Biochemist: The target is the IS66 transposase central domain-containing protein from Gammaproteobacteria: MARELDSFVLAFCWVHVRRDFLEAARSYPEHEKWMLAWVEKIGELYHINNQRVALWDDNIALHLQSAEFSQQQQRLEFCLSSMAQQRDDCLRDGENLDTVQKKVLTSLKGHWPGLILFADNPQIPMDNNESERNIRKGVIARNNYFGSGSQWSAQLLATMLTLMQTLLRWKINPRHWLFAYLNCCAENKGQAPDDLSPFLPWEMDEERRLFLSQAQPPDT

The starting design is a 63-residue minibinder: MTFEEYFEAFYDALDEALEVVERREKKHGDDSLSRILELLRILREAFREARSSKVFRILAKNE

In silico complex, binder last:
């Protein structure tokens, strides 16, 4: 039951991104160093965020946090900005990239709005694995007694709102998208599909994107 | 279209999908439809709560 919702949350987390680079590194030895260099960049981001989160005070507004927190916040923002610039520079000079390199960077660019929500919202975890384990343990126990799964619910909600913002940016019709996804789940025994590429606007082919972007016609 | 308008359109589609799946699940009792129905109920509740969330207010302010 709850595991199908986890696939939505995982689609917009740095664990997914890191896994894509690692899998590409294993599958394409000629690009291993290049792929692992991106894994290292992601590792630096995790390191900065761990220090930043350790300084966060839940009882104080973001702008009133300590000077030490603000320093790590600036480091985080610079790291993200640098990664975005390097990604975009590589994609702009795309004739020097093989298909697999373009694929992983295009996916990074498409997921970017959701991937960086944690930078402006410290309550949102950077990835879902460790936070998901802690939230899920608390959510399961508290849902039975208190309905206090607010951290897991907040993460699910943030992920879903980010998805909607992305779909809106790509002008995807919300009804067409939802029904296409649910039909796919129905064909997959009610489970989320293993391959989400047909439902990510930057990964779906042009014909599908145009079909899902049609306005709902009058009944004619 | 604003983010709030898009959110409401998505919520309306979710509500419609829930009605359709409920009718089909009632007729057939299919396990896959029951899983989808559970997902839709969880999503609808999450979206109902969304209007009071910090993330929603941030996104809506960009209008």
């Amino acid at each position: 039951m709850a595991r199908e919702l986890d696939s939505f949350v995982l689609a917009f987390c740095w664990v997914h991104v890191r896994r894509d680079f690692l899998e590409a590194a294993r599958s394409y030895p000629e690009h291993e160093k290049w792929m692992l260099a991106w894994v290292e960049k992601i590792g630096e981001l995790y390191h900065i965020n761990n220090q930043r989160v350790a300084l966060w005070d839940d009882n104080i507004a973001l702008h009133l946090q300590s000077a030490e927190f603000s320093q790590q916040q600036q480091r985080l923002e610079f790291c993200l900005s640098s990664m975005a610039q390097q990604r975009d520079d590589c994609l702009r000079d795309g004739e020097n990239l093989d298909t697999v390199q373009k694929k992983v960077l295009t996916s990074l660019k498409g997921h970017w709005p959701g991937l960086i929500l944690f930078a402006d919202n410290p309550q949102i975890p950077m990835d879902n694995n460790e936070s998901e384990r802690n939230i899920r343990k608390g959510v399961i126990a508290r849902n039975n007694y208190f309905g206090s799964g607010s951290q897991w619910s907040a993460q699910l909600l943030a992920t879903m709102l980010t998805l909607m913002q992305t779909l809106l940016r790509w002008k995807i019709n919300p009804r067409h998208w939802l029904f296409a996804y649910l039909n796919c789940c129905a064909e997959n025994k009610g489970q989320a599909p293993d391959d989400l590429s047909p439902f990510l606007p930057w990964e779906m082919d042009e014909e599908r994107r145009l079909f899902l972007s049609q306005a709902q016609p009058p009944d004619t | 279209m604003t983010f709030e308008e898009y959110f409401e359109a998505f919520y309306d589609a979710l509500d419609e999908a829930l009605e359709v799946v409920e009718r089909r699940e009632k007729k057939h009792g299919d396990d896959s439809l029951s899983r989808i129905l559970e997902l839709l109920r969880i999503l609808r509740e999450a979206f109902r709560e969304a209007r009071s969330s910090k993330v929603f207010r941030i996104l809506a302010k960009n209008e």

How does it sit?

Structural biologist: Every structure and binding effect here is a prediction, not a measurement. The binder lays three helices against a largely helical, hydrophobic surface. On helix 1, Phe3, Tyr6, Phe7 and Phe10 surround target Met164. Helix 2 runs from target Lys189 to Leu157, and helix 3 covers target Leu161.

Biochemist: Arg35, on binder helix 2, touches target Gly190 and hydrogen-bonds to the backbone of Lys189. How does Arg35Lys alter recognition?

Structural biologist: Predicted recognition is essentially unchanged. Lysine keeps the Gly190 contact but loses the hydrogen bond, which apparently matters little. Arg35 stays.

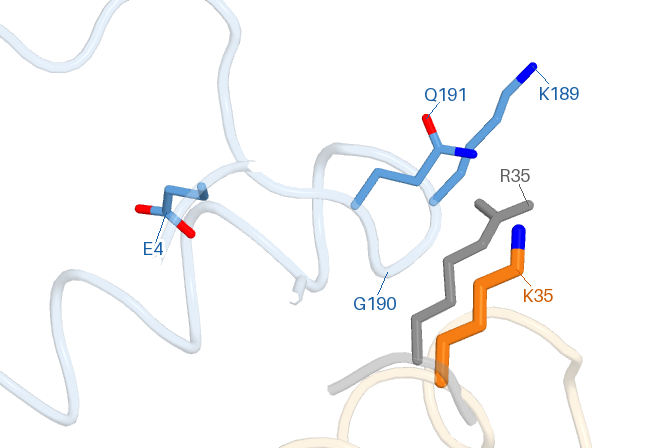
Arg35Lys near target Lys189 and Gly190, with the old side chain gray, the new one orange and target residues blue. These views use one predicted model apiece and draw its polar contacts as dashes; the text counts only contacts that most of the models share.

Biochemist: Phe56, on helix 3, rests against target Leu161. Would you expect Phe56Gln to destabilise the complex?

Structural biologist: No, predicted stability stays about the same. Glutamine finds no lasting contact, so the ring seems dispensable. The edit is not kept.

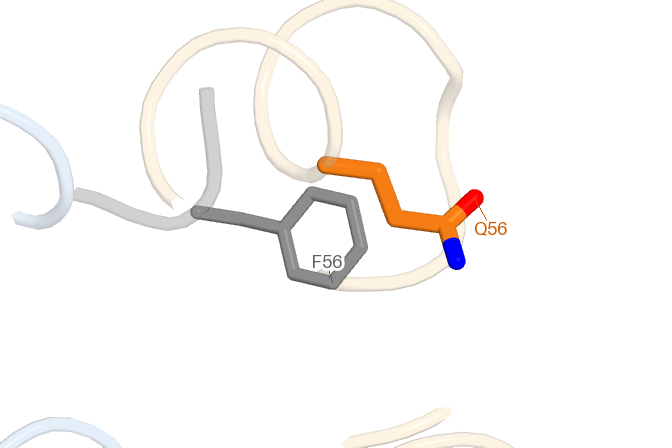
Phe56Gln, with no target residue close enough to draw.

Biochemist: Ser32, on helix 2, meets target Lys189. Could Ser32Ala give a tighter hold?

Structural biologist: Yes, a far tighter predicted hold, and this becomes the working design. Alanine touches the same lysine, so contacts don't explain the gain. Its stronger preference for helices may steady helix 2.

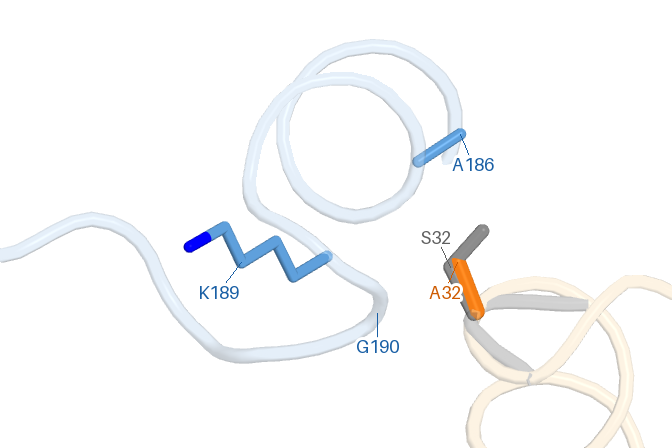
Ser32Ala beside target Ala186, Lys189 and Gly190.

Biochemist: Glu38, on helix 2, contacts target Met1, and the binder's terminal Glu63 grazes Leu168. Tell me what Glu38Tyr + Glu63Asp does to affinity.

Structural biologist: It sharply lowers predicted affinity and is dropped. Both positions keep their contacts, leaving the loss unexplained and neither edit singled out.

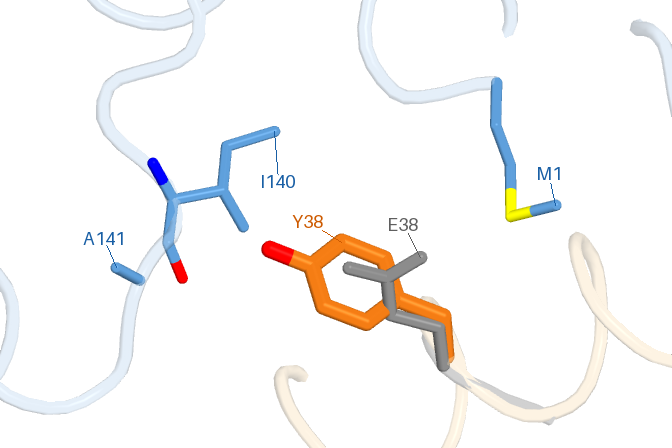
Glu38Tyr near target Met1, Ile140 and Ala141.

Biochemist: Phe56 and Leu59, on helix 3, both lean on target Leu161. Does Phe56Val + Leu59Phe bind better or worse than the working design?

Structural biologist: Better, in the prediction, and both edits are carried forward. Val56 has no steady partner, while Phe59 spans target Ser131, Leu161 and Gln165, its backbone hydrogen-bonding to Gln165. The larger side chain plausibly fills this patch better, though neither edit is tested alone.

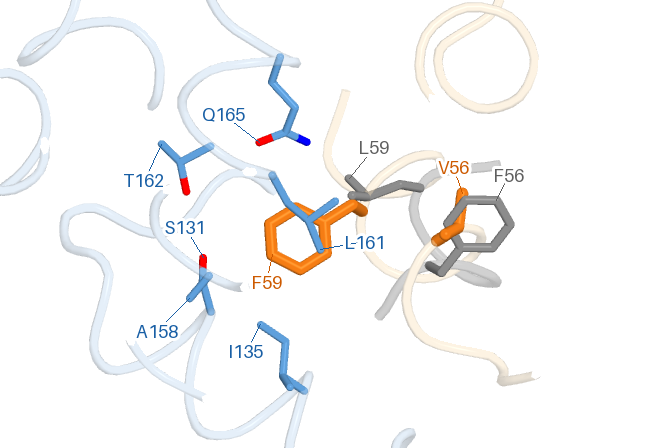
Phe56Val + Leu59Phe, with target Ser131, Leu161 and Gln165.

Biochemist: Tyr6 nestles among target Met164, Leu167, Leu168 and Pro174, hydrogen-bonding to the Ile172 backbone. Ala46, on helix 2, brushes Leu157. How does Tyr6Phe + Ala46Thr alter recognition?

Structural biologist: Predicted recognition worsens greatly, and the pair is discarded. The binder cannot be placed reliably, so new contacts are unknown. Phenylalanine lacks the hydroxyl and threonine suits helices poorly; either could matter.

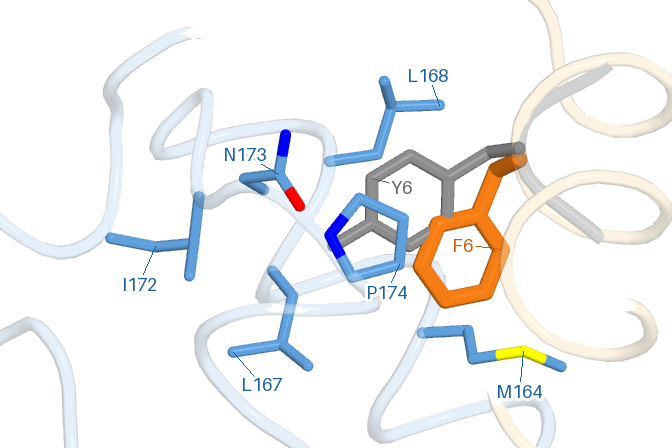
Tyr6Phe overlaid on the earlier pose, near target Met164, Ile172 and Pro174.

Biochemist: On helix 1, Phe7 contacts target Leu161 and Met164, and Ala17 contacts Phe179. Would Phe7Ile + Ala17Thr destabilise the complex?

Structural biologist: Yes, it is predicted to be much less stable, so the working design stands. Ile7 keeps both partners, but Thr17 only skims Phe179, and binder Glu16 loses touch with that ring. Two beta-branched residues may disturb the helix, though their effects can't be separated.

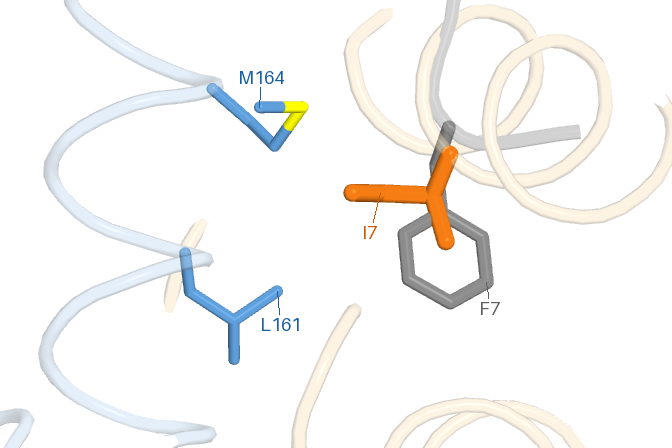
Phe7Ile against target Leu161 and Met164.

Biochemist: Ala46 lightly touches target Leu157, as Asn62 on helix 3 does Asn134. Could Ala46Gln + Asn62Met tighten the hold?

Structural biologist: No, the modelled hold stays similar, and neither is adopted. Gln46 brushes target Ser153 and Leu157, and Met62 brushes Ile124, Ser131 and Gln165. Such glancing contacts probably bury little surface.

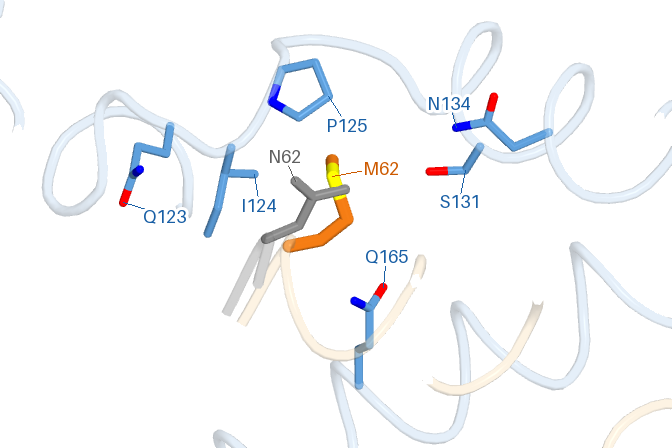
Asn62Met near target Ile124, Ser131 and Gln165.

Biochemist: Tyr6 and Arg35 hydrogen-bond to the target backbone at Ile172 and Lys189, respectively. What does Tyr6Phe + Arg35Phe do to affinity?

Structural biologist: Predicted affinity falls steeply, with no trustworthy placement, and the variant is set aside. Neither new side chain can donate a hydrogen bond. Lys35 lost its bond harmlessly, so suspicion leans toward position 6, without clearing Phe35.

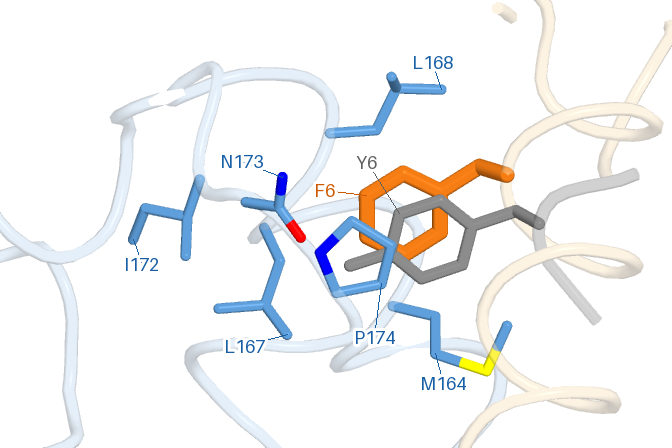
Tyr6Phe with target Leu167, Ile172 and Pro174.

Biochemist: Ile58, on helix 3, now lies against target Asn134. Does Ile58Arg leave binding better or worse?

Structural biologist: Neither; computed binding looks about equal, and Ile58 remains. Arginine also contacts Asn134, a polar neighbour that seems to accept either side chain.

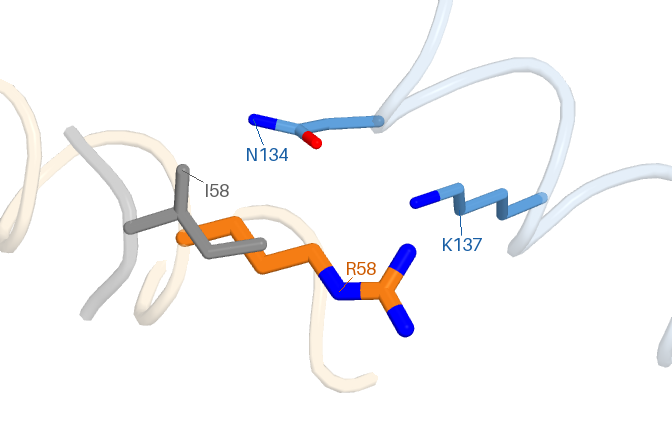
Ile58Arg near target Asn134 and Lys137.

Biochemist: Tyr6 sits in its pocket by target Ile172, and Leu43, on helix 2, meets Leu156 and Met160. How does Tyr6Trp + Leu43Ile alter recognition?

Structural biologist: It is predicted to worsen severely, and neither edit survives. No dependable pose emerges. Tryptophan is bulkier and lacks the hydroxyl, while isoleucine branches nearer the backbone, so either might fit badly.

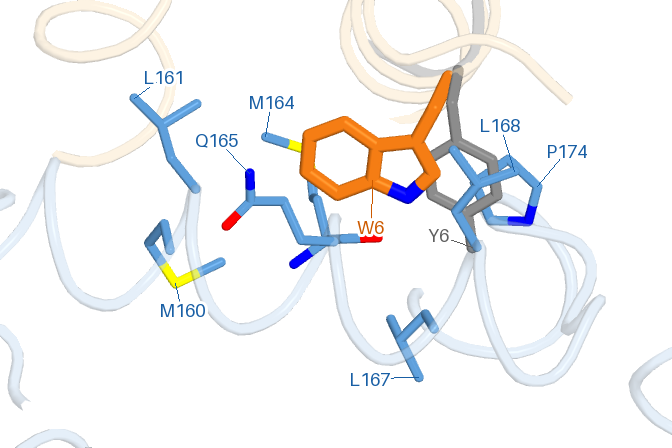
Tyr6Trp overlaid on the earlier pose, among target Met164, Leu167, Leu168 and Pro174.

Biochemist: Ala13, on helix 1, contacts target Arg175, and Asn62 grazes Asn134. Would you expect Ala13Gln + Asn62Tyr to destabilise the complex?

Structural biologist: Yes, the predicted destabilisation is large, and the working design stays. The binder's position becomes uncertain. Glutamine might crowd Arg175, or tyrosine might be awkward where methionine was tolerated.

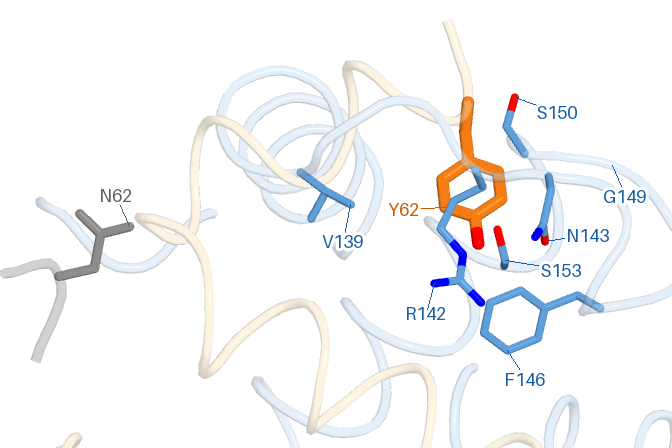
Asn62Tyr overlaid on the earlier pose, near target Arg142, Asn143 and Phe146.

Biochemist: Back to Tyr6, with its hydrophobic neighbours and its bond to target Ile172. Could Tyr6Phe alone give a tighter hold?

Structural biologist: No, a far looser predicted hold, so tyrosine is retained. The ring still meets target Met164, Leu167, Leu168 and Pro174, but the Ile172 contact and hydrogen bond vanish. Only the hydroxyl differs, suggesting it anchors helix 1. Its absence could also account for the earlier losses involving position 6.

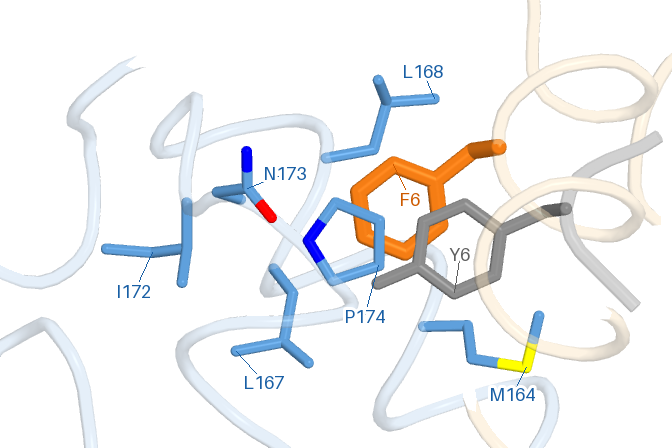
Tyr6Phe beside target Leu168, Ile172 and Pro174.

Biochemist: Glu16, on helix 1, forms a salt bridge with target Arg175 and touches Phe179. Tell me what Glu16Met does to affinity.

Structural biologist: It lowers predicted affinity, so Glu16 stays. Methionine touches both residues but has no charge, and hydrophobic contact apparently cannot replace the salt bridge.

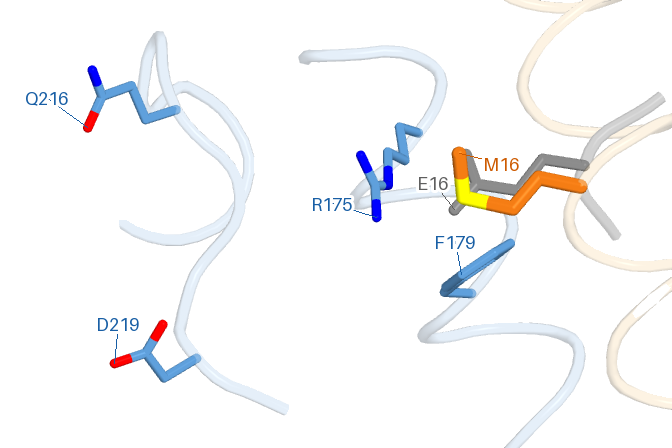
Glu16Met beside target Arg175 and Phe179.

Biochemist: On helix 3, Val55 contacts target Ile135, while Phe59 covers Ser131, Leu161 and Gln165. Is Val55Trp + Phe59Trp better or worse?

Structural biologist: Neither; predicted binding is about equal, and the pair is not kept. Trp55 adds target Leu161, while Trp59 sits on Ala158 and Leu161, giving up Ser131 and the Gln165 hydrogen bond. Gains and losses may cancel.

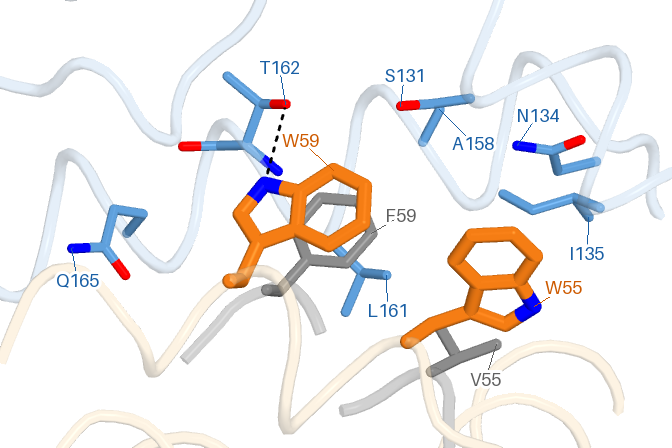
Val55Trp + Phe59Trp, with target Ile135, Ala158, Leu161 and Gln165.

Biochemist: Arg41, on helix 2, has no persistent target contact. How does Arg41Tyr alter recognition?

Structural biologist: Modelled recognition is about the same, and Arg41 remains. Tyrosine finds no partner either, so the position probably lies outside the interface.

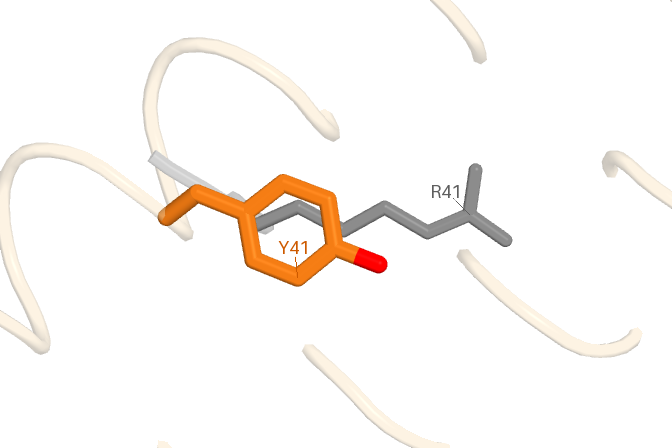
Arg41Tyr, with no target residue near enough to show.

Biochemist: Which design comes out best overall?

Structural biologist: The one carrying Ser32Ala + Phe56Val + Leu59Phe, which has a confidently modelled interface and is predicted to bind far better than the start: MTFEEYFEAFYDALDEALEVVERREKKHGDDALSRILELLRILREAFREARSSKVVRIFAKNE

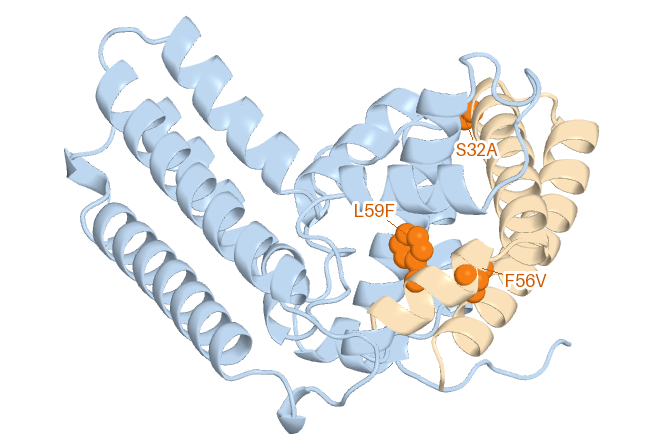
The final complex, with the target pale blue, the binder pale orange and side chains that differ from the start as orange spheres.

Biochemist: What does this target want from a binder?

Structural biologist: The predictions favor a hydrophobic face with well-placed polar anchors. Binder Phe3, Phe7, Phe10, Leu43 and Phe47 cover the patch around target Met160, Leu161 and Met164, although their individual contributions are untested. Position 6 wants tyrosine, hydrogen-bonded to the target's Ile172 backbone, and position 16 an acidic partner for Arg175. Alanine is preferred to serine at 32, and an aromatic at 59, alongside valine at 56, suits the surface around target Leu161.

Lysine at 35, tyrosine at 41 and arginine at 58 make little predicted difference. Above all, avoid removing the Tyr6 hydroxyl, and keep the charge at 16. Be wary of beta-branched residues at 7, 17, 43 and 46 and of larger ones at 13, 38 and 62, though that evidence comes only from paired edits.